Mutating a helical minibinder against a Mesorhizobium DNA ligase

This site on the ATP-dependent DNA ligase from Mesorhizobium mixes oily side chains with charged ones and with glycine-containing loops that expose their backbone. A binder has to cover the hydrophobic parts without leaving polar groups stranded away from both water and a partner.

The target sequence, possibly a single domain, is: MSLRFIKPMSPTLVEVPPTGPNWIHEVKYDGYRTQVAIERGTARAFTSTGINWSSTYKQIVGAANDLAESAIIDGEAIVLNEAGVSDFRSLRSAMRWSPGRIIFVAFDLLHLNGVDLRRLPLLERREHLLELIGAGDGMIQYSHHVVGGGADFYAAVDRLGLEGMVSKRPGSAYRSGKTEAWLKIKCYEEHDYEVAGVQRKPGSAPLALMVTRDAERRYVGSANIALTKAMRERLYQRVQAGKGTPPKGADKVEGEWIKPGLVGRVKTLKREAKLRHATLRGIREE

The 66-residue binder starts as: SDIAKIKDMIRRKAFFKIVQIVLKEVDLKKKLRDPNRGGDIDRQIADLRRDIAMLTKQVEELRAML

Predicted complex (target, then binder):
């Protein structure tokens, strides 16, 4: 008999960490949400939508075999980049070229040896998880937490340039779908880049195409446009006028390129060589 | 290769060690907010921050060797 895939519990994005002793806090890992299911000692790995990716996650599956007669473990599949920090781009590369580098960071246990644990408090489920997998130093890692201290934890995560944190109610049951019992908080920074152009595709919101402000004008990625009406009109006047060429590093990027000199303030995730989750917040003529 | 696997293992151990040290730092900072406590916890926090910096630098040095 097969265990059924359980739709993941999804944290709600908030701007600041919650305070007080009735929250636990964990590092937010940057990867793919993954469910590891064990049946009769044989493990399989599923995406957040229930697609079987066991062949992609062979090392994780191998490490999970024989942990239990049956279990369902919730976690994140990640790869650490060369700086030693979890990185989504490095994960996508590893899936193709070096899948043995992919590790699983486990943070919840939903089923164990015939017993559905979802109605238990989170801390009880996590205690069972730690007993099952140990603290971990291999392909499966336990996601440790701190009780309270959310602001201090955020400051530490921010200082290290990590993606963010997840705050959870220690007494909460596991419930599929979006929840207020799990909160996610991201670490962002703002920098000035040059707007080199706009990408417009039917059925999609337009994106700003951004370059460095040095003489190289190297392409760093795209950003969602969150400008005032006046600034948006100014941007599209520049697009209408055109007279730009594709920048260095944009060989495969289809864009409407504009004349140099338009500076854009971009909010993006920290510690990325290229823009990620980026938003153009303002423009000015240079 | 065996060298690449060893480097990857070291990165994993360093990263998760840094996370555990950060968790301890946060716990100590909760104790720091006690107005009656002495400076020993401040020194412990400074030591943990130094350890995080050293581990981070070691990972960066491993990257530079590639």
């Amino acid at each position: 008999m097969s265990l059924r895939f359980i739709k993941p519990m999804s944290p709600t994005l908030v701007e600041v960490p919650p305070t007080g002793p009735n929250w636990i806090h964990e590092v937010k890992y940057d990867g793919y949400r993954t469910q590891v299911a064990i049946e009769r000692g044989t493990a399989r790995a599923f995406t957040s939508t229930g697609i079987n990716w066991s062949s992609t996650y062979k090392q994780i599956v191998g490490a999970a075999n024989d942990l239990a007669e049956s279990a369902i473990i919730d976690g994140e599949a990640i790869v650490l980049n060369e700086a030693g920090v979890s990185d989504f781009r490095s994960l996508r590369s590893a899936m193709r070229w070096s899948p043995g580098r992919i590790i699983f960071v486990a943070f919840d246990l939903l089923h164990l040896n015939g017993v559905d644990l979802r109605r238990l408090p989170l801390l009880e489920r996590r205690e069972h998880l730690l007993e099952l997998i140990g603290a971990g130093d291999g392909m499966i890692q336990y996601s440790h937490h701190v009780v309270g201290g959310g602001a201090d934890f955020y400051a530490a995560v921010d200082r290290l340039g990590l993606e963010g944190m997840v705050s959870k109610r220690p007494g909460s049951a596991y419930r599929s779908g979006k929840t207020e019992a799990w909160l996610k908080i991201k670490c962002y920074e703002e920098h000035d880049y040059e707007v080199a152009g706009v990408q417009r595709k039917p059925g999609s919101a337009p994106l700003a195409l951004m370059v460095t402000r040095d003489a190289e004008r190297r392409y760093v990625g795209s950003a969602n446009i969150a400008l005032t009406k006046a600034m948006r009109e100014r941007l599209y006047q520049r697009v209408q006028a055109g007279k730009g060429t594709p920048p260095k590093g944009a060989d495969k990027v289809e864009g409407e390129w504009i004349k140099p000199g338009l500076v854009g303030r971009v909010k993006t995730l920290k510690r990325e060589a290229k823009l990620r989750h980026a938003t153009l917040r303002g423009i000015r003529e240079e | 290769s065996d060298i690449a696997k060893i480097k990857d293992m070291i990165r994993r151990k360093a990263f998760f060690k840094i996370v555990q040290i950060v968790l301890k730092e946060v716990d100590l900072k909760k104790k720091l907010r006690d107005p009656n406590r002495g400076g020993d916890i401040d020194r412990q926090i400074a030591d943990l921050r130094r350890d995080i910096a050293m581990l981070t630098k070691q990972v960066e040095e491993l990257r530079a060797m590639l």

The binder lays its first helix along the site, and its second helix reaches a target loop around E82. All structures and binding effects here are computed predictions, and none is measured. Each variant is compared with the baseline, the best design so far.

The first variant changes V to L at position 22, and predicted affinity holds steady. In the binder's first helix, V22 rests against target F153. Leucine also reaches A156, V157 and L160 on the same target helix, but covering more of this hydrophobic patch brings no evident benefit.

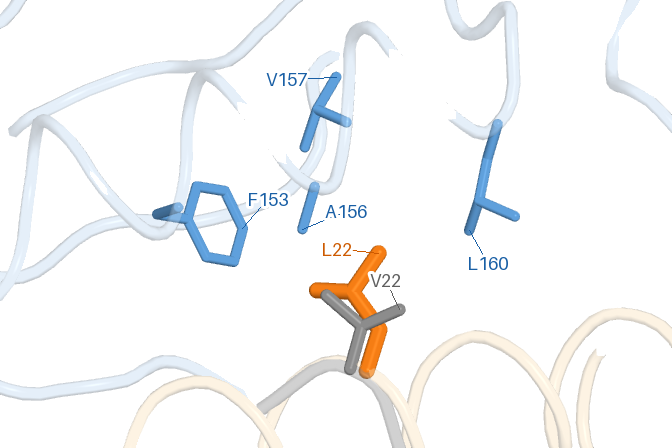
V to L at position 22 near target F153, A156, V157 and L160, with the old side chain gray, the new one orange and target residues blue. Each close-up shows one of several predicted models, with close polar atoms joined by dashes; some don't hold up in repeat predictions, and the text doesn't count them.

Changing K to E at position 30 is predicted to be harmless. Binder K30 hydrogen bonds to the backbone of target V147, whereas glutamate bonds to that of G149 and sits near the like-charged D152. The loop seems able to offer a backbone partner to either charge.

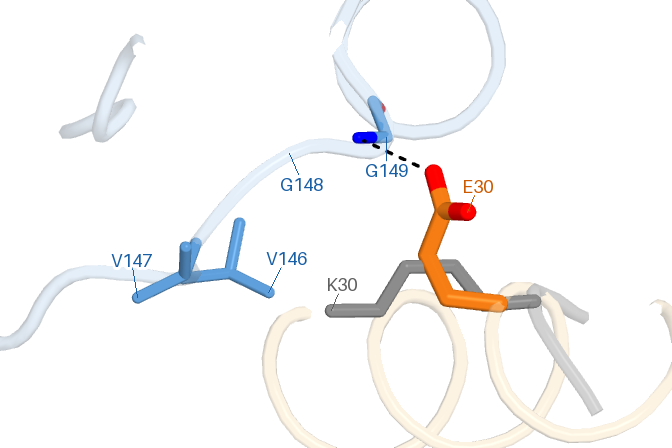
K to E at position 30, with target V146, V147, G148 and G149.

With Q to N at position 20, predicted affinity falls. Binder Q20 lies against target H144, which asparagine, one carbon shorter, only grazes. Both carry an amide, so the loss probably comes from reduced reach. The starting design remains the baseline.

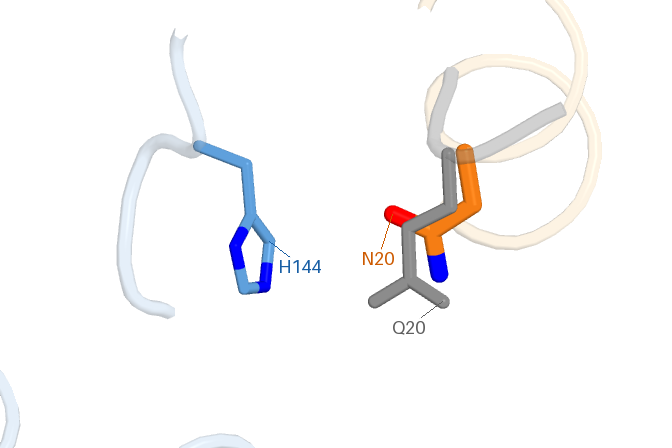
Q to N at position 20, with target H144.

Mutating V to N at position 26 is predicted to be very harmful. Binder V26 nestles among target V146, G149, D152 and F153. The variant yields no reliable bound structure, so its contacts cannot be described. Plausibly, this largely nonpolar niche cannot repay an amide for the water it gives up.

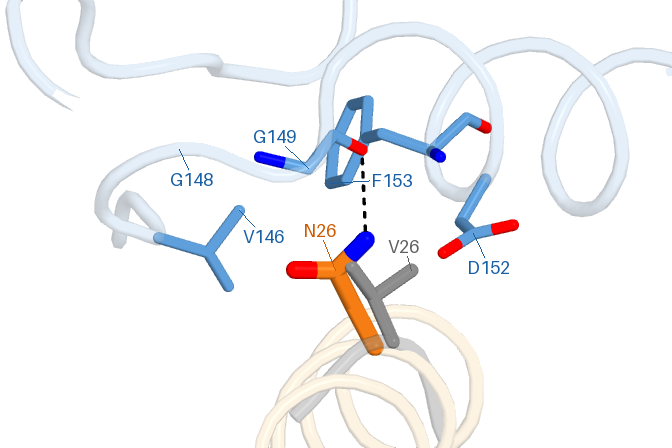
V to N at position 26, with target V146, G148, G149, D152 and F153.

Next comes V to I at position 22, which leaves predicted affinity about the same. Isoleucine keeps target F153 and adds A156 and L160, while binder I18 loses its hold on L160. One contact may simply be replacing another.

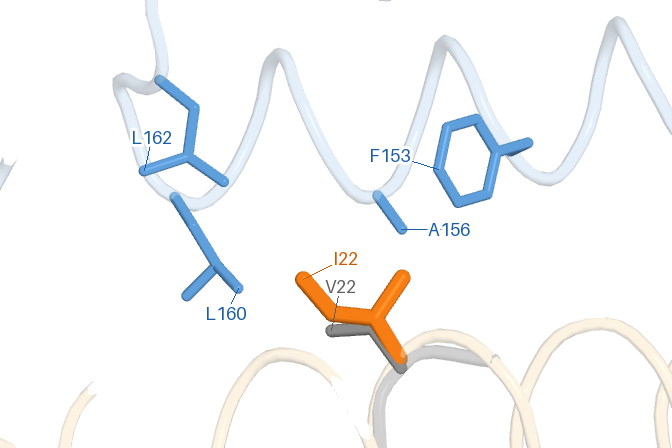
V to I at position 22, with target F153, A156, L160 and L162.

When the mutation is R to S at position 63, predicted affinity rises. In the binder's second helix, R63 leans on target E82 without forming a salt bridge. Serine retains the contact and adds a hydrogen bond to the E82 backbone, and binder V22 gains target A156. A short polar group may fit this loop more easily than a long, flexible one. This variant becomes the baseline.

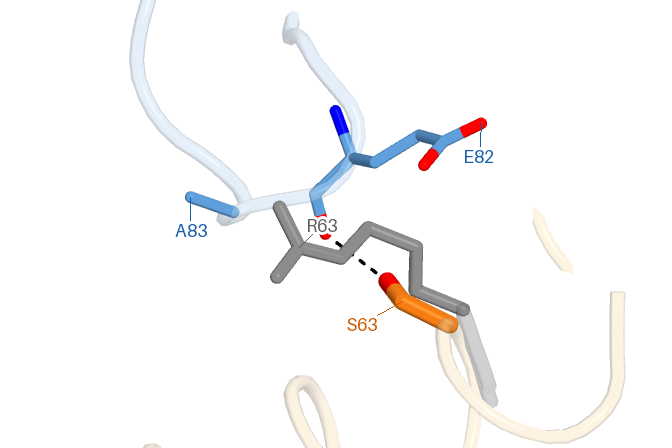
R to S at position 63, with target E82 and A83.

On that new baseline, V to I at position 22 is predicted to be harmless. Valine already touches target F153 and A156, and isoleucine adds only L160. The extra carbon seems to matter little, so valine stays.

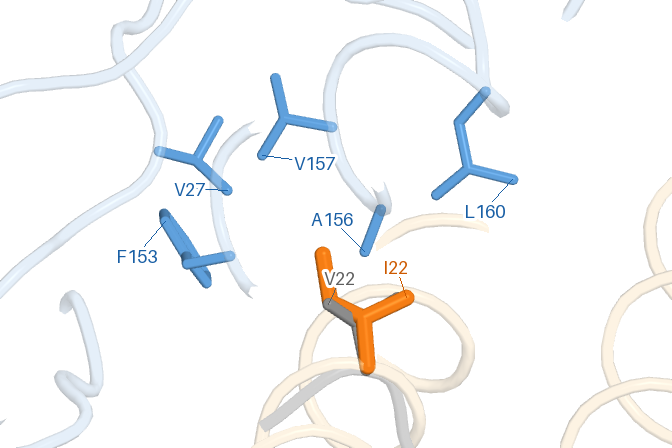
V to I at position 22, with target V27, F153, A156, V157 and L160.

Predicted affinity is essentially unchanged by D to E at position 8. Near the start of the binder's first helix, either acid forms a salt bridge with target R101. The flexible arginine can presumably adjust to both lengths.

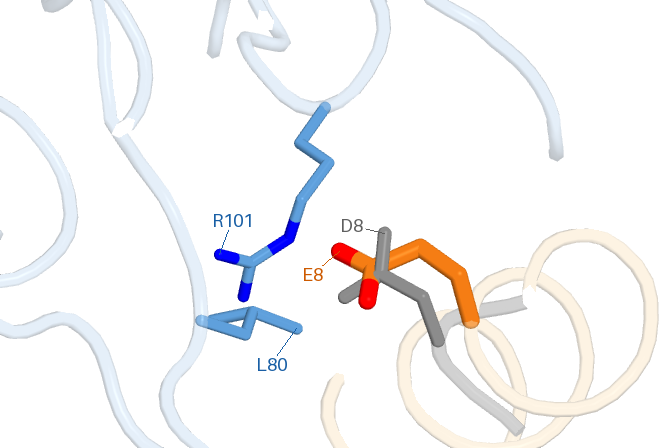
D to E at position 8, with target L80 and R101.

The mutation A to I at position 14 is predicted to be helpful. Binder A14 has no lasting contact with the target, and isoleucine just brushes A83 and G84. More happens nearby, where binder R11, F15 and I18 gain target L80, G84 and L162 respectively, although binder F16 loses target Y29 and binder L23 loses target F153. The benefit may come from how the helix settles more than from isoleucine's own contacts. I14 joins S63 in the baseline.

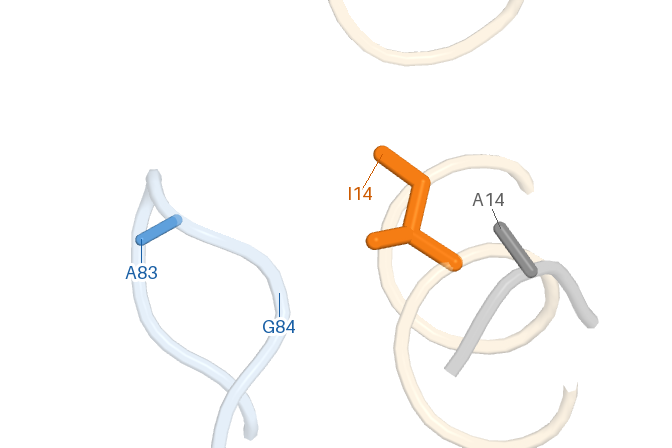
A to I at position 14, with target A83 and G84.

For I to P at position 14, predicted affinity falls sharply. Proline still skims target G84, but binder D8 loses its salt bridge to target R101, and binder V26 leaves target G149. Proline lacks the backbone NH that a helix needs for hydrogen bonding, so it probably distorts the main binding helix.

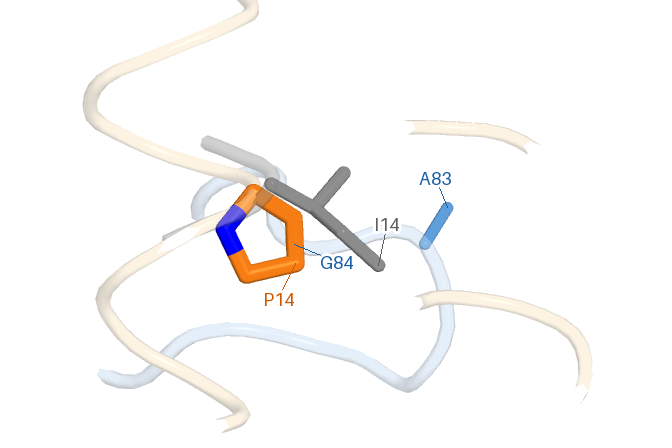
I to P at position 14, with target A83 and G84.

Changing I to F at position 14 is predicted to be strongly harmful. The ring finds no stable contact, and binder R11, I18 and I21 lose target L80, L162 and L160 respectively, despite gains elsewhere. This largely undoes the shift seen with isoleucine, suggesting that shape matters here as well as hydrophobicity. The contacts do not fully explain the size of the drop.

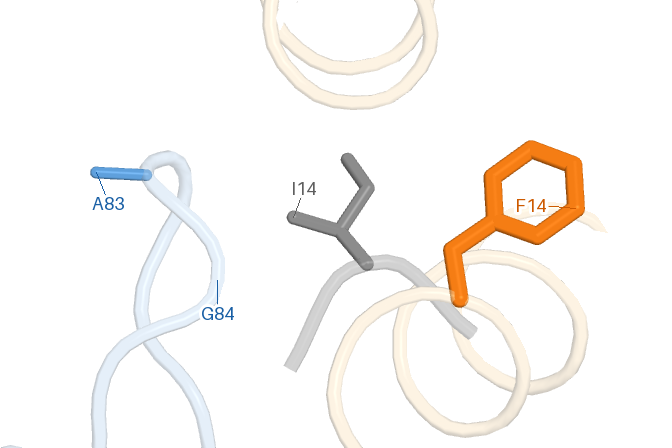
I to F at position 14, with target A83 and G84.

A variant with F to R at position 15 shows little change in predicted affinity. Binder F15 sits against target Y29, L80, G84, V85 and L162. Arginine gives up the last three but hydrogen bonds to target Y29 and Q141. Meanwhile, binder R12 bonds to the backbone of target D137, and binder F16 moves from target I103, V105 and Q141 to D137. Polar gains may roughly offset the lost packing.

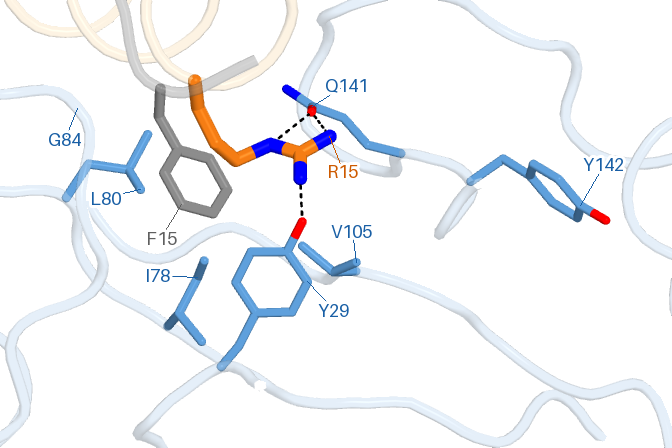
F to R at position 15, with target Y29, I78, L80, G84, V105, Q141 and Y142.

Mutating V to W at position 22 makes predicted affinity fall steeply. In this baseline, binder V22 meets target F153, A156 and V157. Tryptophan loses them all and touches only L160, while distant binder R11 slips off target L80. A space that accepts leucine or isoleucine is probably too small for a double ring.

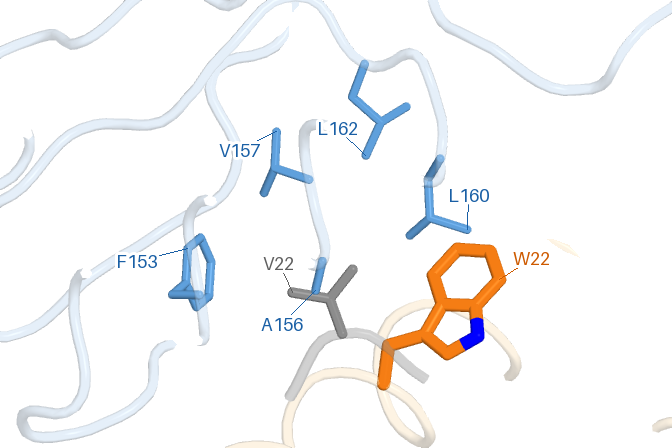
V to W at position 22, with target F153, A156, V157, L160 and L162.

The change F to D at position 15 is predicted to be harmless. Of phenylalanine's target partners, aspartate keeps only L80, while binder R12 and F16 turn toward target D137 as they do with arginine. That rearrangement may compensate, but the contacts do not clearly show why losing so much packing costs so little.

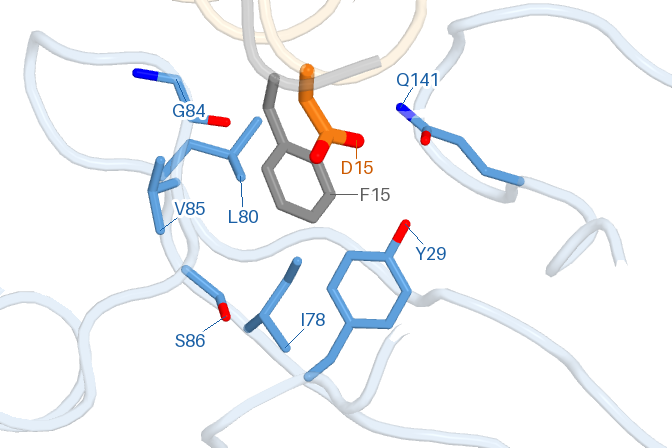
F to D at position 15, with target Y29, I78, L80, G84, V85, S86 and Q141.

With R to K at position 49, predicted affinity stays level. Neither side chain on the binder's second helix engages the target consistently, and the positive charge is preserved, so there is little for the swap to affect.

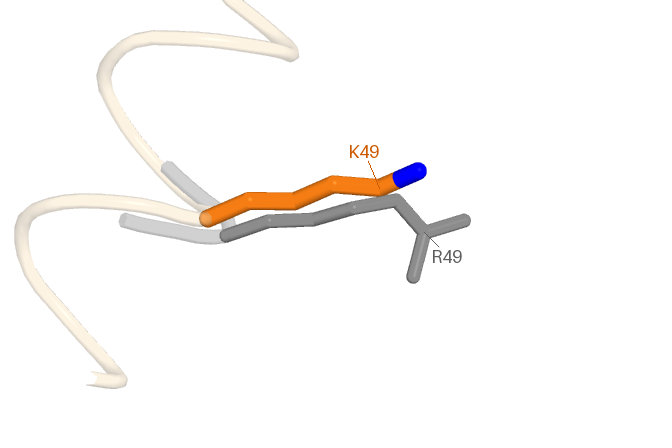
R to K at position 49, with no target residue near enough to draw.

Predicted affinity rises with F to Q at position 15. Glutamine hydrogen bonds to target Y29 and Q141 while staying against L80 and G84. Binder R12 and F16 again turn toward target D137, and R12 also reaches target G138. Since the turn occurs with arginine and aspartate too, it is unlikely to explain the gain alone. Glutamine may benefit from combining the hydrogen bonds, which phenylalanine and aspartate lack, with the G84 contact, which arginine lacks. Q15 enters the baseline.

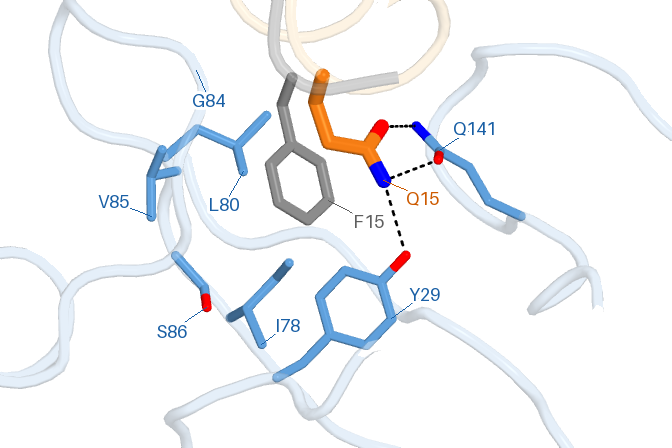
F to Q at position 15, with target Y29, I78, L80, G84, V85, S86 and Q141.

Changing Q to K at position 15 is predicted to be harmless. Lysine keeps the hydrogen bonds to target Y29 and Q141 and the contacts with L80 and G84. It also packs against target Y29, while binder R12 loses target L80. This fits the idea that bonding and fit matter more here than charge. Glutamine is retained.

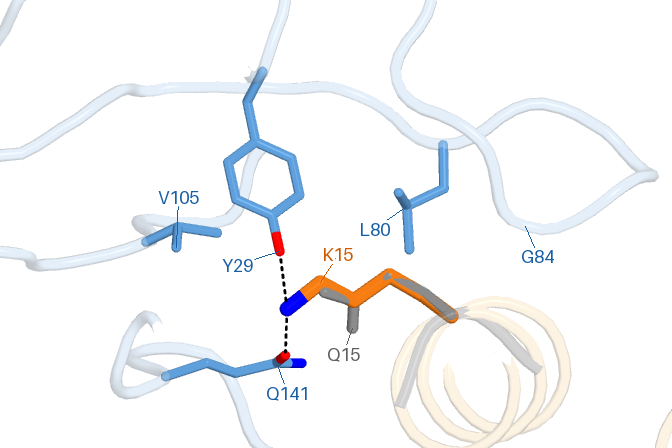
Q to K at position 15, with target Y29, L80, G84, V105 and Q141.

The best design overall carries A to I at position 14, F to Q at position 15 and R to S at position 63. Its predicted affinity is far above that of the starting design, and its interface is modelled with confidence.

Its sequence is: SDIAKIKDMIRRKIQFKIVQIVLKEVDLKKKLRDPNRGGDIDRQIADLRRDIAMLTKQVEELSAML

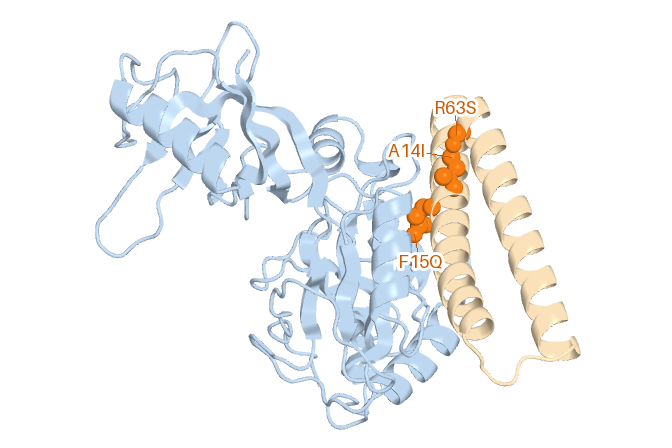
The whole final complex, with the target pale blue, the binder pale orange and the side chains that differ from the start as orange spheres.

For this target, the predictions favor an unbroken helix with modestly sized hydrophobic side chains along one face. Binder V22 and V26 flank target F153, binder I18 and I21 cover target L160, and binder L23 meets target H144 and V146. Position 22 accepts valine, leucine or isoleucine, and position 26 favors valine over asparagine. Near target G84, position 14 favors isoleucine, while position 15 favors glutamine or lysine, which can hydrogen bond to target Y29 and Q141 while staying packed against the loop.

Around this core, the final model pairs binder D8, K13, E25 and R33 with target R101, D137, R159 and D152 respectively, though only position 8 is varied, and it takes either acid. Positions 30 and 49 tolerate the swaps tried. Serine is favored over arginine at position 63, although its bond to target E82 does not persist in the final model. The predictions argue against asparagine at position 20 and, much more strongly, against proline or phenylalanine at 14, tryptophan at 22 and asparagine at 26.